The binder covered a mostly helical surface of an eL8/eL30/eS12/Gadd45 domain-containing protein from Bacillota, where a helix near the N-terminus and another near the C-terminus presented hydrophobic side chains among polar ones. All structures and effects described here were predicted by a model, and none was tested experimentally.

Target sequence: MNRNWLNFLGLALSAGAVLTGEQLVVQAVQNKKVYLVIVAEDTGENTYKKVTDKCKFYNIPCIQKAQSDELGHALGKDFRKVVGITDPNFAKALVKKMDA

Starting antibody Fv: VH: QVQLVQSGAEVKKPGASVKVSCKASGYTFTDNLLSWVRQAPGQGIEWMGWIIPSFDFINYAQKVQGRVTMTTDRSTSTAYMDLRSLRSDDTAVYYCARVEILGKGGPYELNGLDVWGQGTTVTVSS VL: DVVMTQSPLSLPVTLGQPASISCRSSQSVLNGNGNTLLNWFQQRPGQSPRRLIYKVSNRDSGVPDRFSGSGSGTDFTLKISRVEAEDVGFYYCMQDLPSSYTFGGGTKVEIK

In silico complex, binder last:
Amino acid sequence: MNRNWLNFLGLALSAGAVLTGEQLVVQAVQNKKVYLVIVAEDTGENTYKKVTDKCKFYNIPCIQKAQSDELGHALGKDFRKVVGITDPNFAKALVKKMDA
Amino acid sequence: QVQLVQSGAEVKKPGASVKVSCKASGYTFTDNLLSWVRQAPGQGIEWMGWIIPSFDFINYAQKVQGRVTMTTDRSTSTAYMDLRSLRSDDTAVYYCARVEILGKGGPYELNGLDVWGQGTTVTVSS
Amino acid sequence: DVVMTQSPLSLPVTLGQPASISCRSSQSVLNGNGNTLLNWFQQRPGQSPRRLIYKVSNRDSGVPDRFSGSGSGTDFTLKISRVEAEDVGFYYCMQDLPSSYTFGGGTKVEIK
């Protein structure tokens, strides 16, 4: 069960509900086009502060969870540090699965 | 041979409910999505929603949200669509159809509505 | 919601002649993997719909070569190179993003 949310994240990507990359995700936070931001546990301090400060300012939920290689593999890449969920139904379901 | 077999035709009065079943065989039921669509007589196709049994995740079309419940029974590989508070404009043929999930373990690929059930005619008349 | 607009609504065709059906989406139907999620379905009289084409141009197994799909951006086309009697029926385009699936209004192909 501990990897169920990562598998669901991969499905969300194929469904068109995921953005990746710090700049694209921060831009979407500023435009209120994301409903959840996930930041990898091994993200550097500058990126972490930038992303979490933006999420706080715009009232977007931001969760730090998983290593960047775990996020990357779920999304068909080697590494990903910043991930945004662009659909509210997928975002809600991801949060619920992360808490399990 | 992938197959979706639906329950038989239903005749209902306005205000009643209908529950249509869709039994899957020939594939791993829990590793794929099941979608429901409908087609009113002489009309196009309208999507109603889909369910992913393995993720306990349901996405309803906005037009039917609040009146529809989609469930599954994993032990019988059967999906159900329950539509409540029926109106005459709910008269339609209701179909279940599979969305295949490919690339298990990631990256996933969705292969939508590749297999269809035979349809279930629901007639709502006063 | 993504609106799918088909044209024509009715397409009378002479046997052996080509047919072409257009579908336009109100916005991009590209997913996070770079795939354009545009499909084509055939519904013969009295039958369930059957998928012909997925991801713009990929024919499903068992679909004759005379069916081809093309397009990019928001404009898509289904072509039948030589219409046969069995091709009579309705044709629908569909975008299949899981957050909202939408179908075009359909095109009736009939032999004149």

Numbering runs sequentially along each chain, and residues without a VH or VL label belong to the target. Initially, VH W50, F55 and F57 in CDR-H2 covered the area around F8 and F90. VH I101, Y108 and L110 in CDR-H3 gathered around L11, while VL met L13, S14 and A15.

In the first step, VH P107->L appeared highly detrimental to predicted binding. This CDR-H3 proline had only grazed G76, and the leucine variant could not be placed reliably. Proline restricts the backbone, so it may have mattered by shaping the loop.

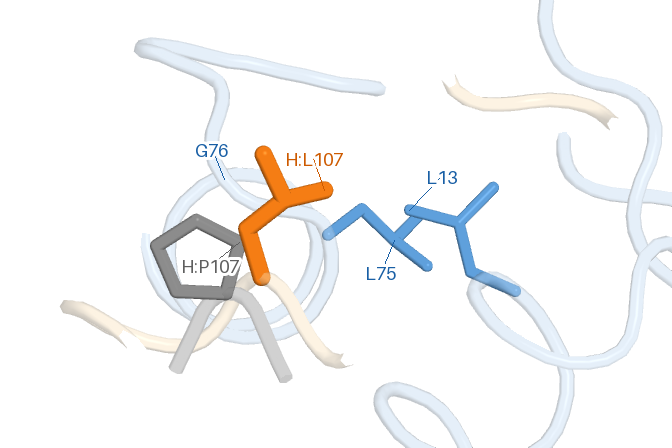
VH P107->L near L13, L75 and G76, with the old side chain gray, the new one orange and target residues blue. These views use one predicted model apiece and draw its polar contacts as dashes; only those that persist from model to model count as bonds in the text.

VH F55->Q seemed strongly unfavorable to modelled binding. The phenylalanine had rested against N4, N7, F8, L11 and K97, with a backbone hydrogen bond to K97. Glutamine left the pose uncertain, probably because a flexible amide replaced a broad nonpolar ring poorly.

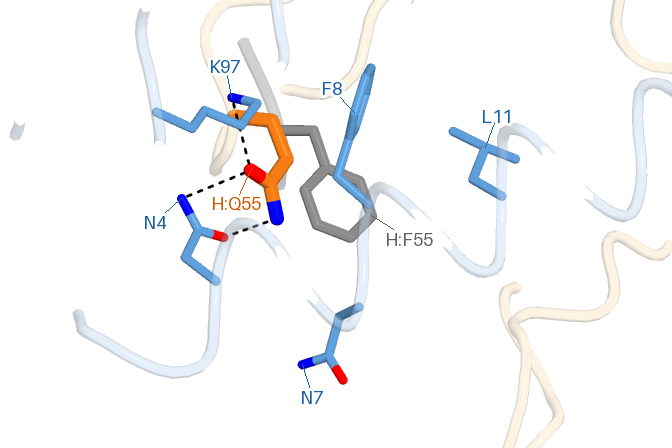
VH F55->Q with N4, N7, F8, L11 and K97.

The VH F57->S variant's predicted grip was much looser. The ring had lain against F8, N89, F90 and A93, and no dependable pose emerged without it. Serine was presumably too small and polar to cover this largely hydrophobic patch.

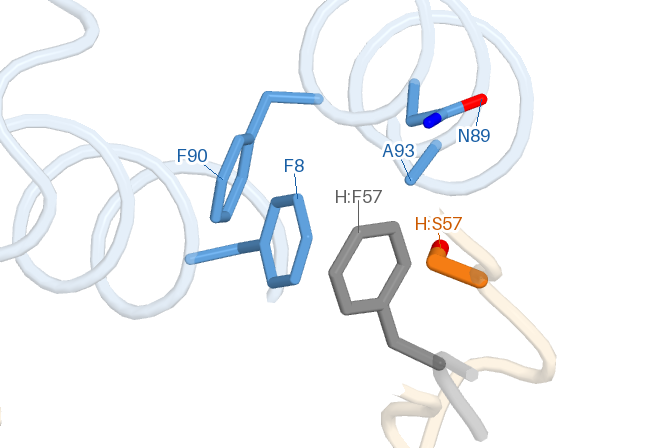
VH F57->S with F8, N89, F90 and A93.

After VH Y108->N/VL G32->L, modelled binding moved downward. The tyrosine had covered N7, G10 and L11, and the CDR-L1 glycine had shared a backbone hydrogen bond with L13. The variant's placement was uncertain, and either the lost ring or crowding at the glycine could have been responsible.

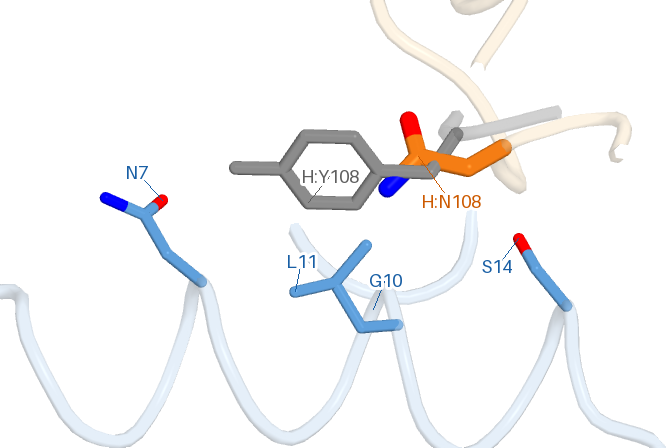
VH Y108->N with N7, G10, L11 and S14.

With VH L110->G, affinity was expected to fall sharply. Leucine had touched L11, S14 and A15, whereas glycine yielded no trustworthy complex. Removing the side chain probably cost nonpolar contact and may have loosened CDR-H3.

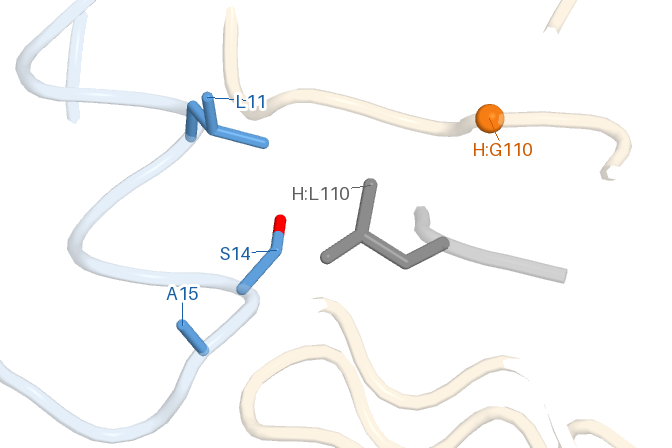
VH L110->G with L11, S14 and A15.

VH F57->L made the design bind much worse in the model. Leucine preserved hydrophobicity beside F8 and F90, yet the pose was again unreliable. This suggested that the size or flat shape of the ring also mattered.

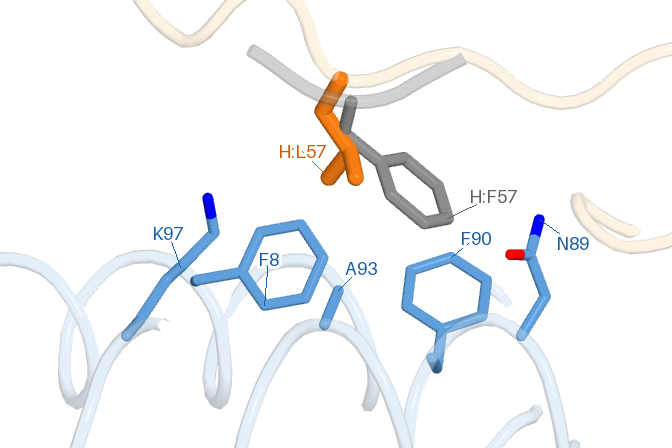
VH F57->L, overlaid on the earlier design's pose, with F8, N89, F90, A93 and K97.

VH F57->D/VH L110->Y appeared very damaging to predicted binding. It put a charge where the ring had met F8 and F90, and a bulkier residue where leucine had met L11, S14 and A15. The complex was poorly defined, and the two effects could not be separated. The starting Fv remained the working design.

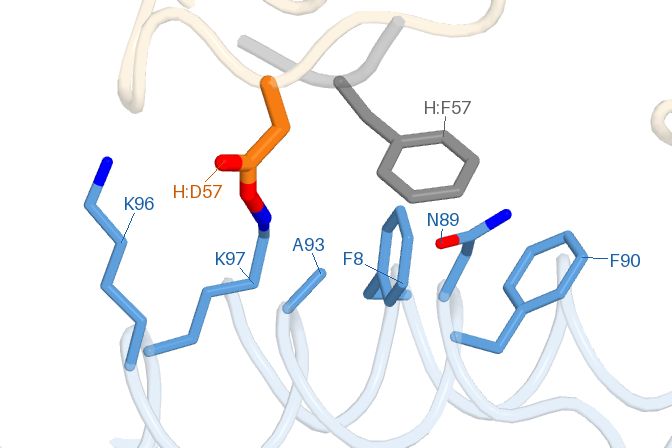
VH F57->D with F8, N89, F90, A93, K96 and K97.

VH G103->K seemed strongly favorable to modelled binding and was carried into the working design. Neither residue at this CDR-H3 position touched the target steadily, but the pose shifted. VH W50 gained contact with L11, and VH P107 settled against L13 and L75. Meanwhile, VH I101 and L110 left L11, and VH N59 lost its hydrogen bond to N89. The effect was presumably indirect, perhaps because replacing glycine narrowed the loop's range of shapes.

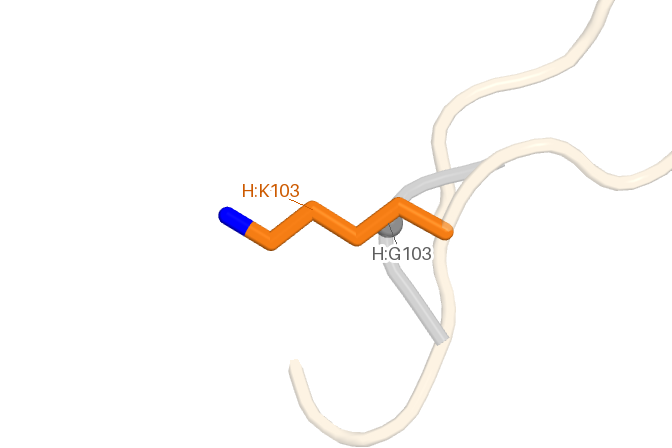
VH G103->K, with no target residue close enough to be drawn.

When VH P107->L was tried in this new background, the predicted grip was far looser. Proline now touched L13, L75 and G76, while leucine kept only L75 and G76. The binder shifted, taking VH W50 off L11 and restoring the older contacts of VH N59 and I101. Both results for this substitution fitted a role for proline in holding the loop's shape.

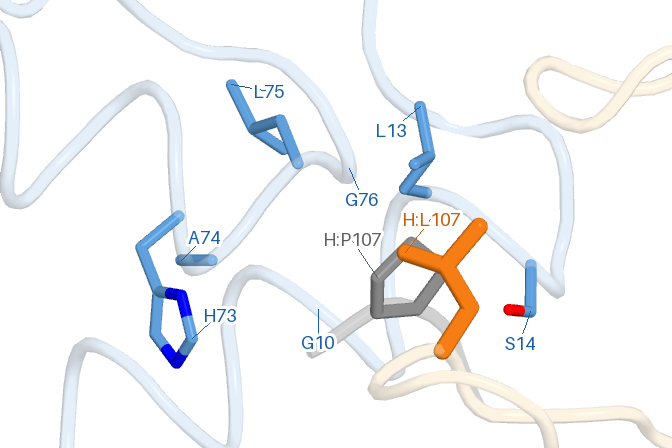
VH P107->L with L13, L75, G76 and neighboring target residues.

Computed binding dropped steeply after VH F57->M/VH G105->D. Methionine reached the same residues as phenylalanine, while aspartate lost the glycine's faint contact with N7 and H73. The pose changed, and VH W50 and I52 both left L11. A less rigid side chain on F90 or a disturbed CDR-H3 could each have contributed.

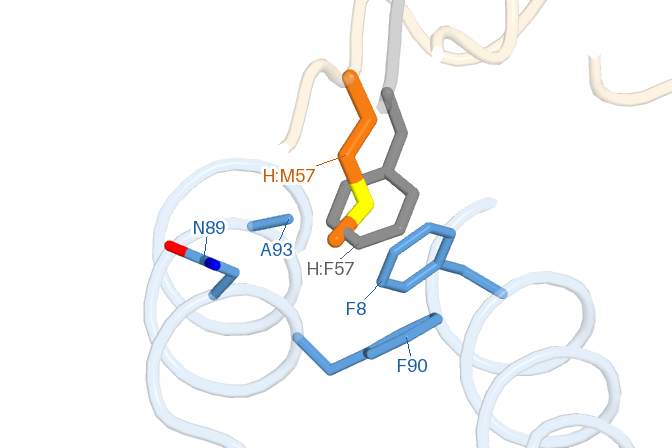
VH F57->M with F8, N89, F90 and A93.

With VH F55->Y/VH P107->L, affinity was predicted to decrease greatly. Tyrosine retained F8, L11 and the backbone bond to K97 but lost N4 and N7, and leucine touched only G76. In the altered pose, VH W50 and I52 lost L11, and VH Y108 lost a backbone hydrogen bond to S14. Since the proline substitution was harmful alone, the tyrosine's share was unclear.

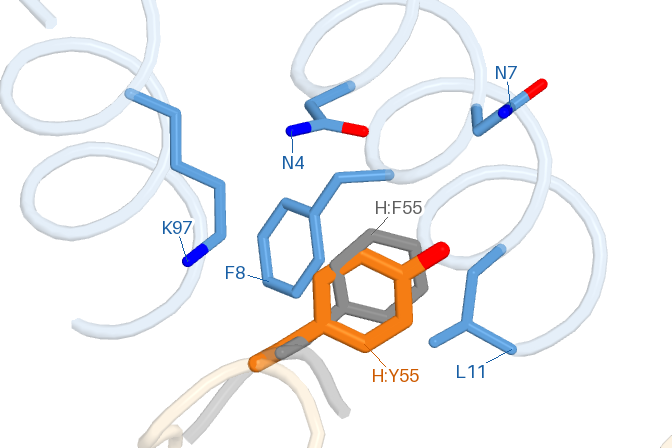
VH F55->Y with N4, N7, F8, L11 and K97.

VH F57->K/VH Y108->F made modelled binding far weaker. The original rings had covered the F8 and F90 patch and the stretch from N7 to L11, respectively, and the variant could not be positioned with confidence. A charged lysine on the hydrophobic patch was the likelier cause, although this step did not isolate it.

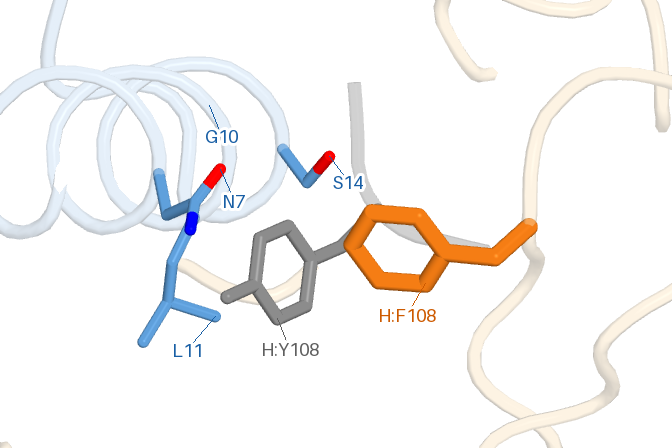
VH Y108->F, overlaid on the earlier design's pose, with N7, G10, L11 and S14.

VH G106->F appeared highly detrimental to predicted binding. Glycine had brushed G10, H73 and A74, whereas phenylalanine pressed against N7, H73 and A74. The binder moved, gaining hydrogen bonds from VL N31 and N33 to S14 but losing the contacts of VH W50 with L11 and VL P98 with S14. The ring may have pushed the loop out of a close fit, which the new contacts did not make up for.

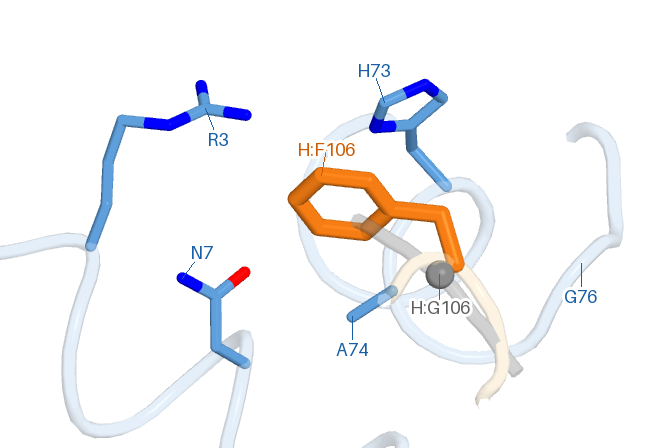
VH G106->F with R3, N7, H73, A74 and G76.

VH N32->S/VH F57->Y seemed unfavorable to modelled binding. Position 32, in CDR-H1, had no steady contact before or after. Tyrosine kept F8, F90 and A93 but lost N89, and VL S99 lost A15. The retained ring may explain why the decline was milder than with other replacements at VH 57, though neither substitution was tried alone.

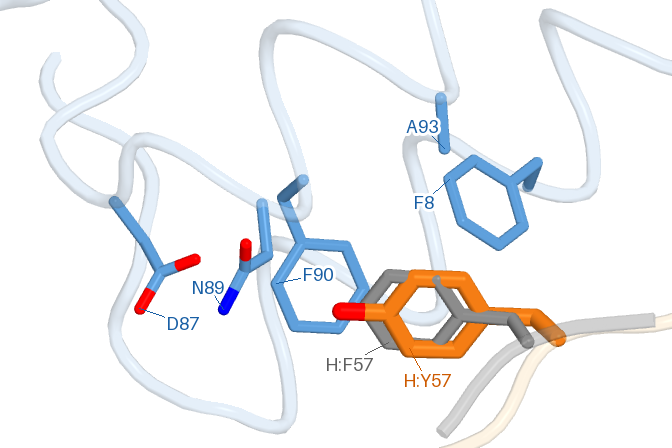
VH F57->Y with F8, D87, N89, F90 and A93.

The VH F55->Y/VH F57->I variant's computed grip was much looser. Of the broad surface the phenylalanines had covered, tyrosine kept only F8 and isoleucine only F90. The pose moved, pulling VH W50 and I52 off L11 and VH Y108 off G10. The added hydroxyl, the branched side chain or both may have spoiled the fit of CDR-H2.

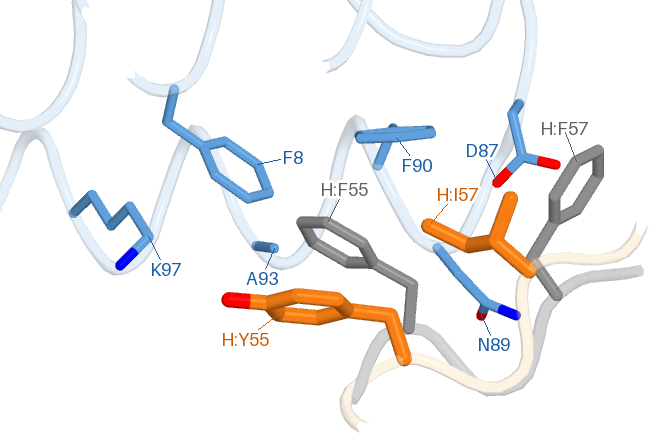
VH F55->Y/VH F57->I, with the old binder overlaid on the new pose, near F8, N89, F90, A93 and K97.

After VH Y108->F/VL L30->V, predicted binding moved upward, and both substitutions entered the working design. Phenylalanine kept G10, L11 and the backbone hydrogen bond to S14 but no longer touched N7. VL position 30, in CDR-L1, had no steady contact in either form, and VL S99 lost A15. The contacts did not explain the gain, and neither substitution could be credited alone, but the tyrosine hydroxyl was evidently dispensable here.

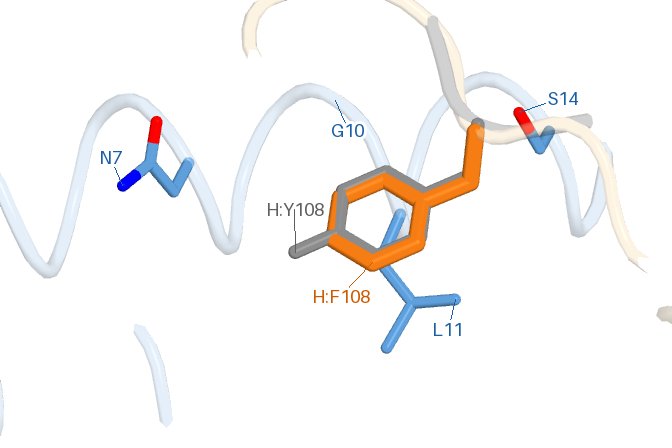
VH Y108->F with N7, G10, L11 and S14.

The best design overall therefore carried VH G103->K/VH Y108->F/VL L30->V. It was predicted to bind far better than the starting Fv, through a confidently modelled interface.

Final sequence: VH: QVQLVQSGAEVKKPGASVKVSCKASGYTFTDNLLSWVRQAPGQGIEWMGWIIPSFDFINYAQKVQGRVTMTTDRSTSTAYMDLRSLRSDDTAVYYCARVEILKKGGPFELNGLDVWGQGTTVTVSS VL: DVVMTQSPLSLPVTLGQPASISCRSSQSVVNGNGNTLLNWFQQRPGQSPRRLIYKVSNRDSGVPDRFSGSGSGTDFTLKISRVEAEDVGFYYCMQDLPSSYTFGGGTKVEIK

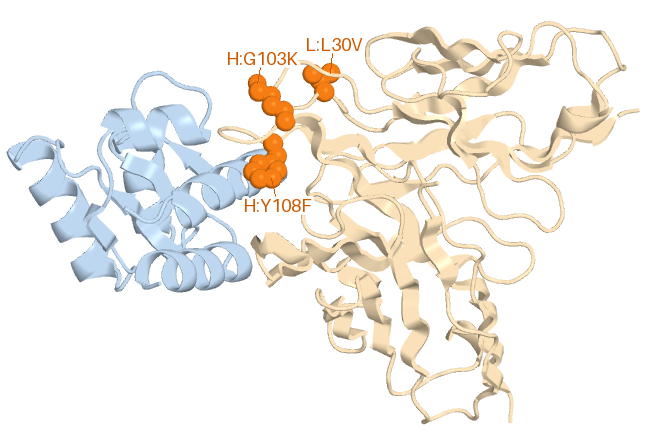
The final complex, with the target pale blue, the binder pale orange and side chains that differ from the start as orange spheres.

The predictions favored a binder that covered this target's hydrophobic patches with rings. Phenylalanine suited both VH 55, against F8, L11 and K97, and VH 57, against F8, F90 and A93. L11 was enclosed by nonpolar side chains, including VH W50, I52 and F108, while VL P98 covered S14 and A15. The hydrogen bonds came from the binder's backbone, at VH F55 to K97, VH G105 to H73 and VH F108 to S14.

In CDR-H3, the model preferred glycine at VH 106, proline at VH 107 against L13, L75 and G76, and lysine over glycine at VH 103, away from direct contact. It argued against polar replacements for the CDR-H2 phenylalanines, even a hydrophobic leucine at VH 57, extra bulk at VH 106 or 107 and, at least in the starting pose, removal of the VH L110 side chain.